Q: The target is a terminase from Alphaproteobacteria, possibly just one domain of it, and the binder is an antibody Fv.

Target sequence: MTRLSEMPQATQAGILCNDPQFQKFAATKSGFRGGQFTAQAAAEYLRTTCKIKSRRDLNTDTDAQTNFNALQTEFDAWRGKIASQR

Starting design: VH: QVQLQESGPGLVKPSETLSLTCTVSGGSIISSGHPWGWIRQPPGKGLEWIGSILGTTITAYNPSLKSRVTISVDTSKNQFSLKMNSMTAADTAVYYCARYDVRPIPGYYGAVLSFLEYWGQGTLVTVSS VL: QSALTQPPSVSGAPGQRVAISCTGSSANLNPENRAHWYQQLPRTAPKLLIYGSSNRASGVPDRFSGSQSGTSASLVITGLQPEDEADYFCQSFDSSLNADVFGTGTKVTVL

The two are predicted to dock like this:
């Protein structure tokens, strides 16, 4: 089994955009609370946050990779904080 | 410094579609990560939020207006636009475009602060009858 | 129908203190939905004064302050000056409407 962290970052980004928790995270962080954030909207949020036009850029653009790492760290922290509030 | 300028017709006939454009300078609509909004104010009255957009596809609209409003972005011109169908005299107002700023709330993970930091000068739209 | 209610007007003499209330509900004023305040001088666009209930925007004098408790928020102007004569609006997000909402607005008159 290949762990998520061992995949190319473009593949990791695609998996995140389909994760309902990441979609809720993206909606919250963008200030668009309530309503459903689709996978397409989450992908646009990810591209804007990482400053890229395509998720494939995460495989080659070092600044985008840094932004994506920060985004993943923030999402993991958010998930942990939301879970501990129960 | 981010600056916003509304443009469009000052006079619209009843039942027609209003089309307004906000031109942004001093920052990119798409790459900034900020939401962008439209707000209106009937003469002598209060402010009403019309809707907002993040990026090119993520929109939220005032429920009372949602059926007749569309907000869109033209990335090549660094502009975002408002279309409002079926205009009536009640839609006579000054229309403002604006940019949100977003800040975290320490200790509250289900929300962020989202507030209107920069405003255009506004443009009066009169619906003639 | 506004979800945030403000008094229509308040007044004070120069140098005095005025307070503007913004009364809402648990859906639109709470720790996750905080009040923001805008000043609108005559025939101008609104200008951000206070965000996140109590933070002054850049360039806003210390005589402007904000607070929020329960389902209410307040803007206080101390040392009232003639140039403070304007309309003031609170604003927040309403979770039940999924919408930004503005208060009804308050005209401040300097006597």
């Amino acid at each position: 089994m290949t762990r998520l962290s061992e995949m190319p970052q473009a593949t990791q980004a695609g998996i995140l955009c389909n994760d309902p928790q990441f979609q809720k995270f993206a909606a919250t962080k963008s200030g668009f609370r309530g309503g459903q954030f689709t996978a397409q909207a989450a992908a646009e949020y990810l591209r804007t946050t990482c400053k890229i036009k395509s998720r494939r850029d995460l495989n080659t653009d070092t600044d985008a990779q840094t932004n994506f790492n920060a985004l993943q760290t923030e999402f993991d922290a958010w998930r942990g904080k939301i879970a501990s509030q129960r | 410094q981010v600056q916003l300028q509304e443009s469009g017709p000052g006079l619209v006939k009843p039942s027609e579609t209003l089309s307004l454009t906000c031109t942004v300078s001093g920052g990119s609509i798409i790459s900034s990560g900020h939401p962008w909004g439209w707000i209106r104010q009937p003469p002598g009255k209060g402010l009403e939020w019309i809707g907002s957009i993040l990026g090119t596809t993520i929109t939220a609209y005032n429920p009372s207006l949602k059926s007749r409003v569309t907000i869109s972005v033209d990335t090549s011109k660094n502009q975002f636009s408002l279309k409002m169908n079926s205009m009536t005299a009640a839609d006579t107002a000054v229309y403002y475009c604006a940019r949100y700023d977003v800040r975290p709330i320490p200790g509250y993970y289900g929300a962020v602060l989202s507030f209107l930091e920069y405003w255009g000068q506004g443009t009066l739209v009169t619906v003639s009858s | 129908q506004s979800a945030l209610t403000q008094p229509p007007s308040v007044s004070g003499a120069p140098g005095q203190r005025v307070a503007i209330s913004c009364t809402g509900s648990s859906a639109n004023l709470n720790p996750e939905n905080r009040a923001h305040w805008y000043q609108q001088l005559p025939r101008t666009a609104p200008k951000l004064l206070i965000y996140g209930s109590s933070n002054r925007a850049s360039g806003v004098p210390d005589r402007f302050s904000g607070s929020q408790s329960g389902t209410s928020a307040s803007l206080v102007i101390t040392g009232l000056q003639p140039e403070d004569e304007a309309d003031y609006f609170c604003q927040s997000f309403d979770s039940s409407l999924n919408a930004d909402v503005f208060g009804t607005g308050t005209k401040v008159t300097v006597l």

How does this design sit on the target?

A: The structures and all effects on binding are a model's predictions, plausible guesses rather than measurements. Numbering runs sequentially along each chain, and residues not marked heavy or light belong to the target.

Heavy P35, L54, I58 and A60 gather around F32, in a target loop running from G31 to F37. Next door, R33 hydrogen-bonds to light N33 and rests against light F93. Heavy T56 and T57 hydrogen-bond to E44 on a neighbouring helix. From CDR-H3, heavy Y109 lies against K81, I82 and Q85 on another helix and makes a backbone hydrogen bond to W78.

Q: What does heavy G110E, in CDR-H3, do?

A: It is expected to enhance affinity. The glycine only grazes T28, whereas the glutamate packs against K24 and I82 and forms salt bridges with K24 and R86. Heavy V102 also settles against G31, while heavy T57 stops packing on E44. The gain probably comes from placing a negative charge between positive side chains. This becomes the best design so far.

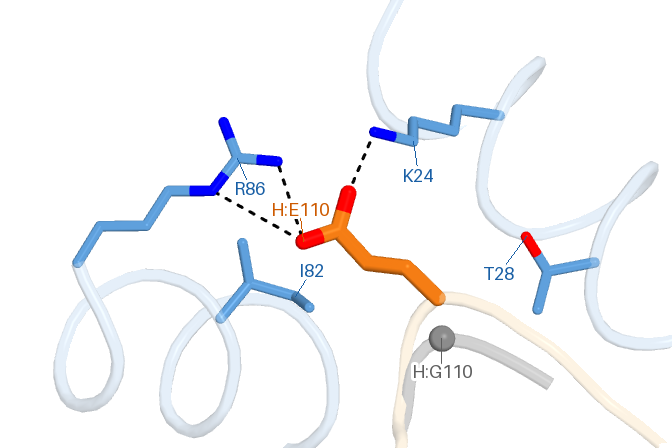
Heavy G110E with K24, T28, I82 and R86, showing the old side chain in gray, the new one in orange and target residues in blue. Each close-up shows one of several predicted models, with close polar atoms joined by dashes; the text follows the consensus of the predictions, so the two can differ.

Q: How does heavy T57S fare in CDR-H2?

A: It is predicted to be tolerated, with no real gain. Serine keeps the hydroxyl and the hydrogen bond to E44, so threonine's methyl group seems to add little. The substitution is not kept.

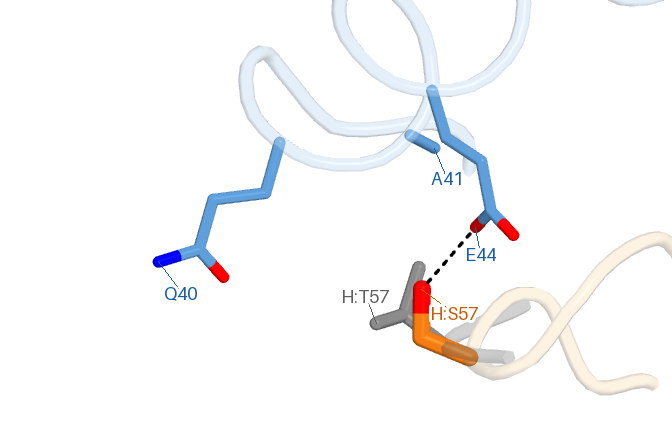
Heavy T57S with Q40, A41 and E44.

Q: And heavy T59Q, in the same loop?

A: Predicted affinity stays about level, so the threonine remains. It only brushes F32, and the longer glutamine does no more than brush F32 and G35. Heavy T57 resumes packing on E44, to no evident benefit.

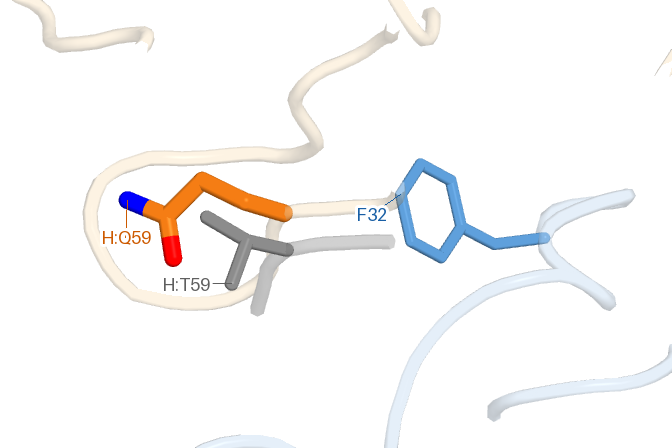
Heavy T59Q with F32.

Q: What about heavy I30H, in CDR-H1?

A: This candidate is expected to bind much as before and is set aside. Isoleucine and histidine both make only glancing contact with T48, probably too little for their chemistry to matter.

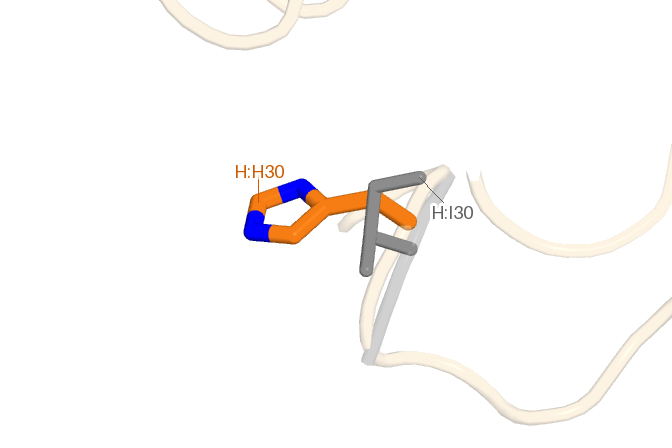
Heavy I30H, with no target residue near enough to be drawn.

Q: What happens with heavy T57N?

A: The prediction is neutral, and the threonine stays. Asparagine gives up the hydrogen bond to E44 and hardly reaches that residue. Together with the serine result, this suggests the bond is dispensable, perhaps because heavy T56 also holds E44.

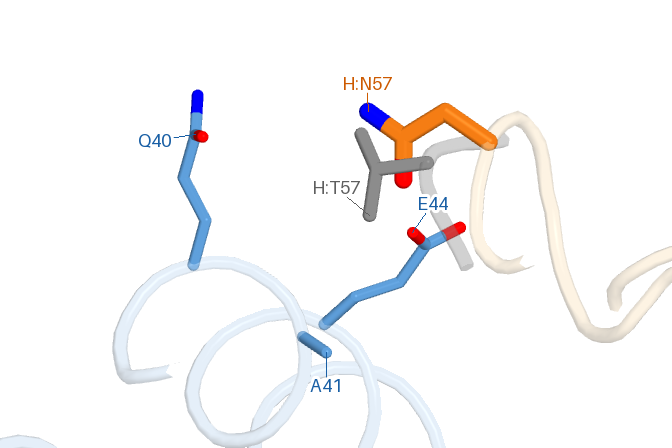
Heavy T57N with Q40, A41 and E44.

Q: How does light F93M, in CDR-L3, compare?

A: It is predicted to be tolerated but brings no advantage, so it is dropped. Phenylalanine lies against R33 and G34, while methionine keeps only R33, and heavy L54 loses contact with F37. A flexible nonpolar chain apparently covers the arginine about as well as a ring.

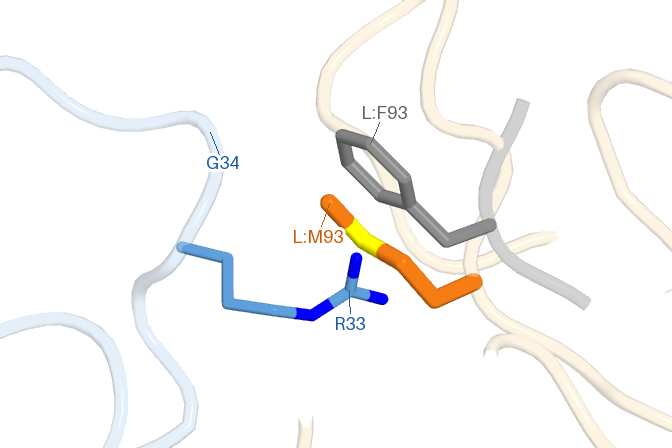
Light F93M with R33 and G34.

Q: What comes of heavy A60Q, in CDR-H2?

A: No appreciable change in affinity is expected. Alanine sits against F32 and G34. Glutamine keeps F32 and trades the G34 contact for a hydrogen bond to the R33 backbone. That bond may only repay the cost of taking an amide out of water, and the alanine is retained.

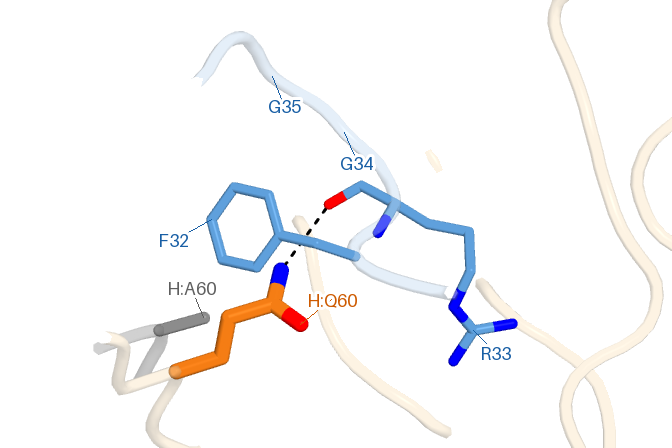
Heavy A60Q with F32, R33, G34 and G35.

Q: What is the effect of heavy S31E, in CDR-H1?

A: It is expected neither to help nor to hurt, and is not adopted. Serine just grazes T48, and glutamate makes no lasting contact with the target. Unlike the glutamate at heavy 110, this one finds no positive partner there.

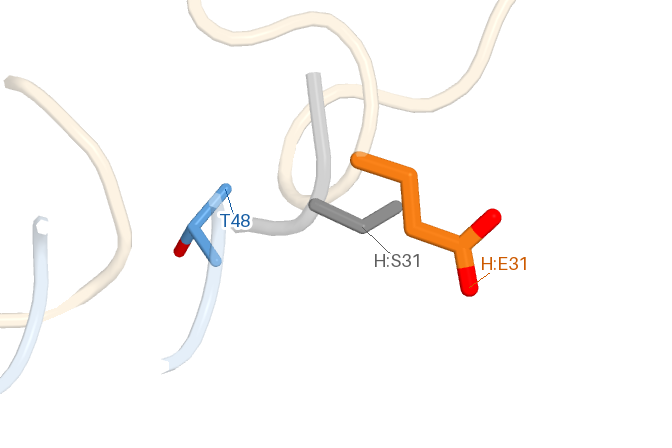
Heavy S31E with T48.

Q: How about heavy T56K, in CDR-H2?

A: Predicted binding is essentially unchanged, so the threonine stays. The backbone hydrogen bond to E44 survives, the side-chain one goes, and heavy I58 gains packing on E44. Lysine forms no salt bridge with that glutamate, a reminder that opposite charges need suitable geometry as well as proximity.

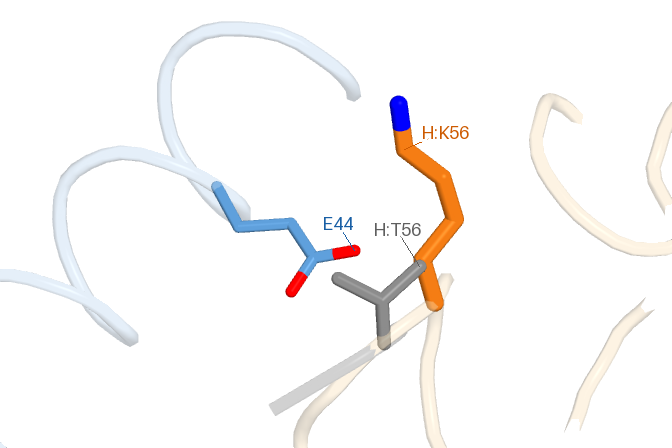
Heavy T56K with E44.

Q: And heavy I30N, in CDR-H1?

A: This is predicted to be tolerated, without improving on the best design so far. Asparagine skims E44 as well as the T48 that isoleucine brushes, but bonds to neither. As with histidine, the position seems too peripheral to matter.

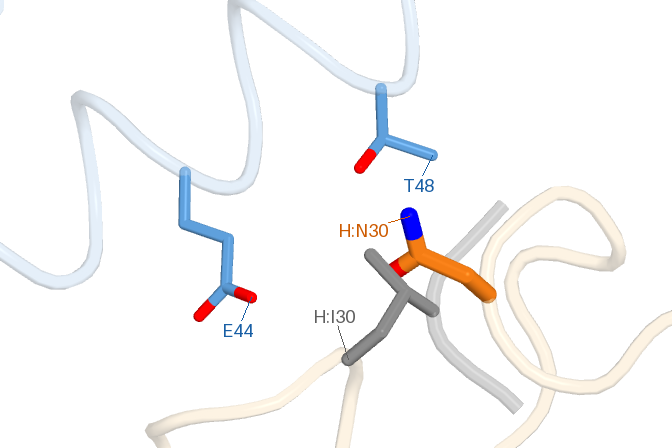
Heavy I30N with E44 and T48.

Q: What does heavy E110W do in CDR-H3?

A: It is expected to reduce affinity. Tryptophan packs against I82 and Q85, but gives up the packing on K24 and the salt bridges with K24 and R86. Heavy G107 also loses a backbone hydrogen bond to Q85, and heavy L54 leaves F37, although heavy T57 regains packing on E44. With glutamate ahead of both glycine and tryptophan, this site appears to value charge over bulk. The glutamate is kept.

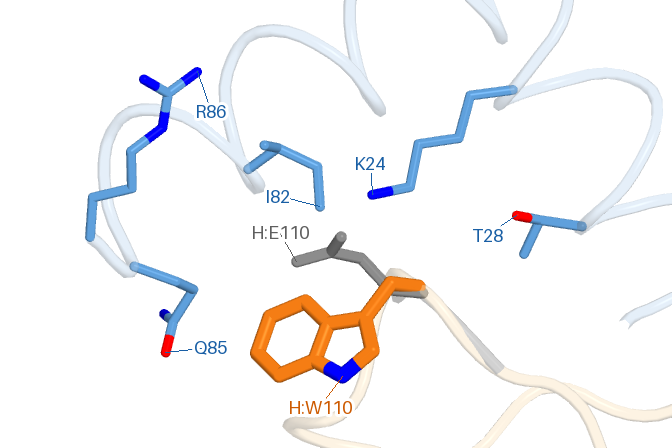
Heavy E110W with K24, T28, I82, Q85 and R86.

Q: What about its neighbour, with heavy Y109S?

A: That is a large predicted loss, so the tyrosine stays. Serine keeps the backbone hydrogen bond to W78 and the contact with K81, and adds a hydrogen bond to Q85. However, the ring's packing on I82 and Q85 disappears. A small polar group evidently cannot replace a broad surface laid against this helix.

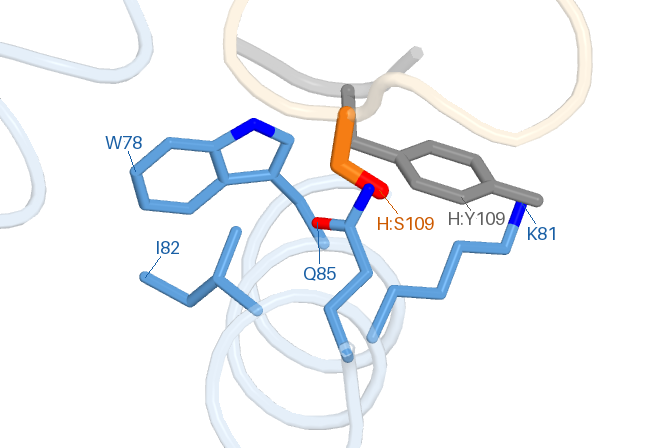
Heavy Y109S with W78, K81, I82 and Q85.

Q: How does heavy S114V fare, further along CDR-H3?

A: It is predicted to be advantageous. Serine touches G31 and hydrogen-bonds to its backbone. Valine forfeits that bond but packs on both G31 and R33.

The surroundings shift too. R33 exchanges its hydrogen bond with light N33 for a salt bridge with light D100, and heavy I58 gains packing on E44, while heavy P35 comes away from F32 and heavy L54 from F37. The benefit may come from nonpolar contact with the loop, the new salt bridge, or both. The best design so far now carries heavy G110E/S114V.

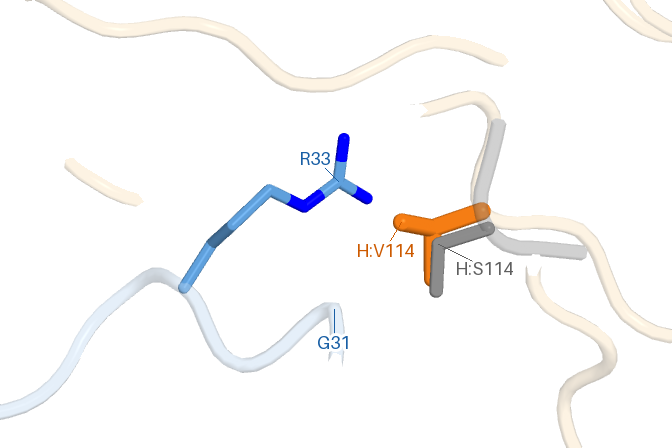
Heavy S114V with G31 and R33.

Q: What is the outcome for heavy S52H, in CDR-H2?

A: This candidate is expected to be a much weaker binder and is discarded. Both residues only brush F32, so their direct contacts do not explain it. Elsewhere, heavy A60 leaves G34, heavy E110 stops packing on K24, and heavy G107 loses its backbone hydrogen bond to Q85. Light E32 and N33 gain hydrogen bonds to R33. Possibly the larger ring crowds its own neighbours and shifts how the antibody sits.

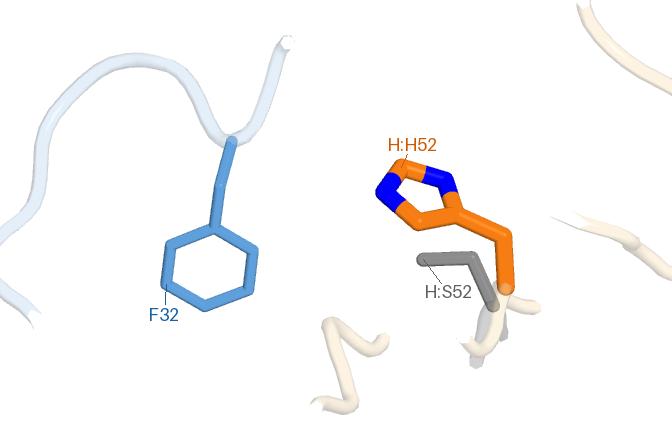
Heavy S52H with F32.

Q: And heavy I58A, in the same loop?

A: It is expected to help. Isoleucine packs on F32, F37, A41 and E44, and alanine keeps only the phenylalanines. Its neighbours gain, however: heavy L54 now packs on F37, heavy T56 on E44 and heavy T57 on Q40. Removing the branched side chain plausibly lets CDR-H2 settle more snugly against the target. The substitution joins the best design so far.

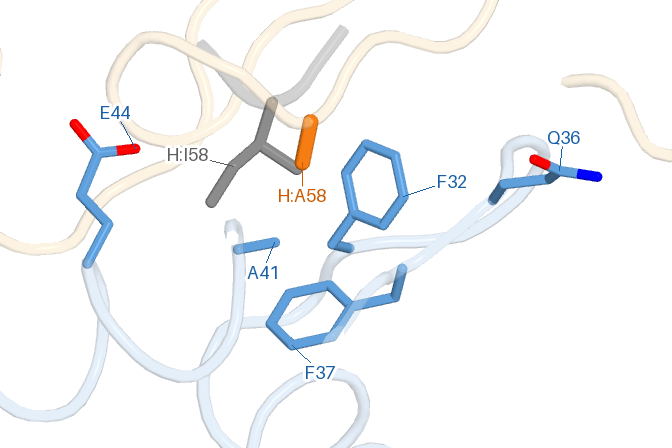
Heavy I58A with F32, Q36, F37, A41 and E44.

Q: What does heavy T56H do on that background?

A: Predicted affinity barely moves, and the threonine is retained. Histidine reproduces its packing and its backbone and side-chain hydrogen bonds with E44, while heavy T57 loses its own bond to E44. Threonine, lysine and histidine all keep the backbone bond, which may be why the side chain matters so little.

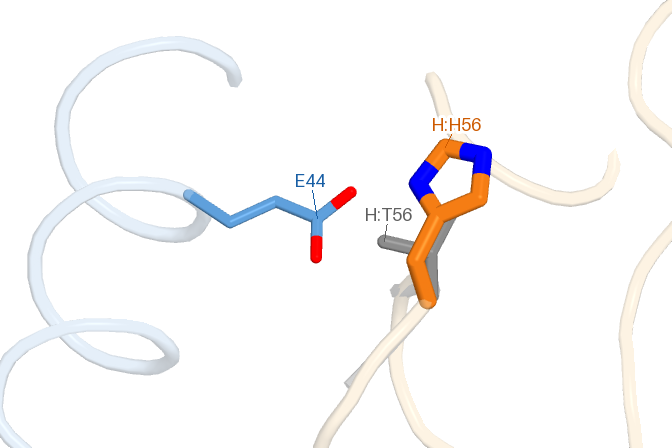
Heavy T56H with E44.

Q: Which design comes out best overall?

A: The one carrying heavy I58A/G110E/S114V, with the light chain unchanged. It is expected to be a much stronger binder than the starting design, and its interface is modelled with confidence.

Final design: VH: QVQLQESGPGLVKPSETLSLTCTVSGGSIISSGHPWGWIRQPPGKGLEWIGSILGTTATAYNPSLKSRVTISVDTSKNQFSLKMNSMTAADTAVYYCARYDVRPIPGYYEAVLVFLEYWGQGTLVTVSS VL: QSALTQPPSVSGAPGQRVAISCTGSSANLNPENRAHWYQQLPRTAPKLLIYGSSNRASGVPDRFSGSQSGTSASLVITGLQPEDEADYFCQSFDSSLNADVFGTGTKVTVL

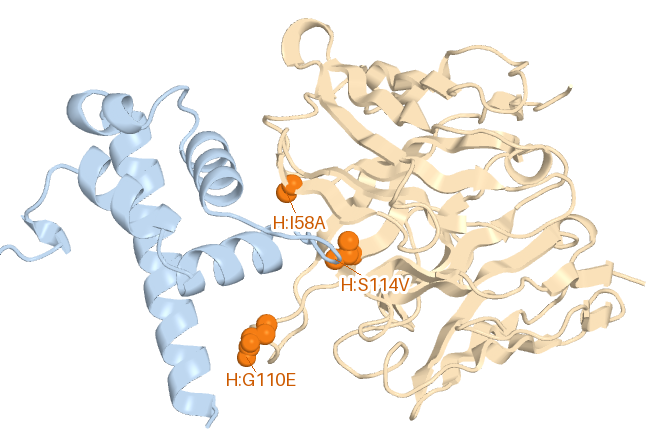
The whole final complex, with the target in pale blue, the binder in pale orange and the side chains that differ from the start as orange spheres.

Q: What does this target want from a binder?

A: Along the target's helices, the predictions favor a large aromatic at heavy 109, lying on K81, I82 and Q85, and an acidic residue at heavy 110. The glutamate's salt bridge with K24 persists in the final model, though the one with R86 does not. Heavy V112 adds packing on T28.

Around the G31 to F37 loop, they favor compact nonpolar side chains: valine at heavy 114 against G31 and R33, and alanine at heavy 58, sharing F32 and F37 with heavy L54. Heavy A60 and light F93 also cover this loop but accept the replacements tried.

E44 is held by heavy 56 and 57, with latitude in either side chain. The substitutions at heavy 30, 31 and 59, on the fringe, offer no predicted gain.

The changes to avoid, by these predictions, are shrinking heavy Y109 to serine, trading the charge at heavy 110 for bulk, and putting histidine in place of the small serine at heavy 52, even though that position scarcely meets the target.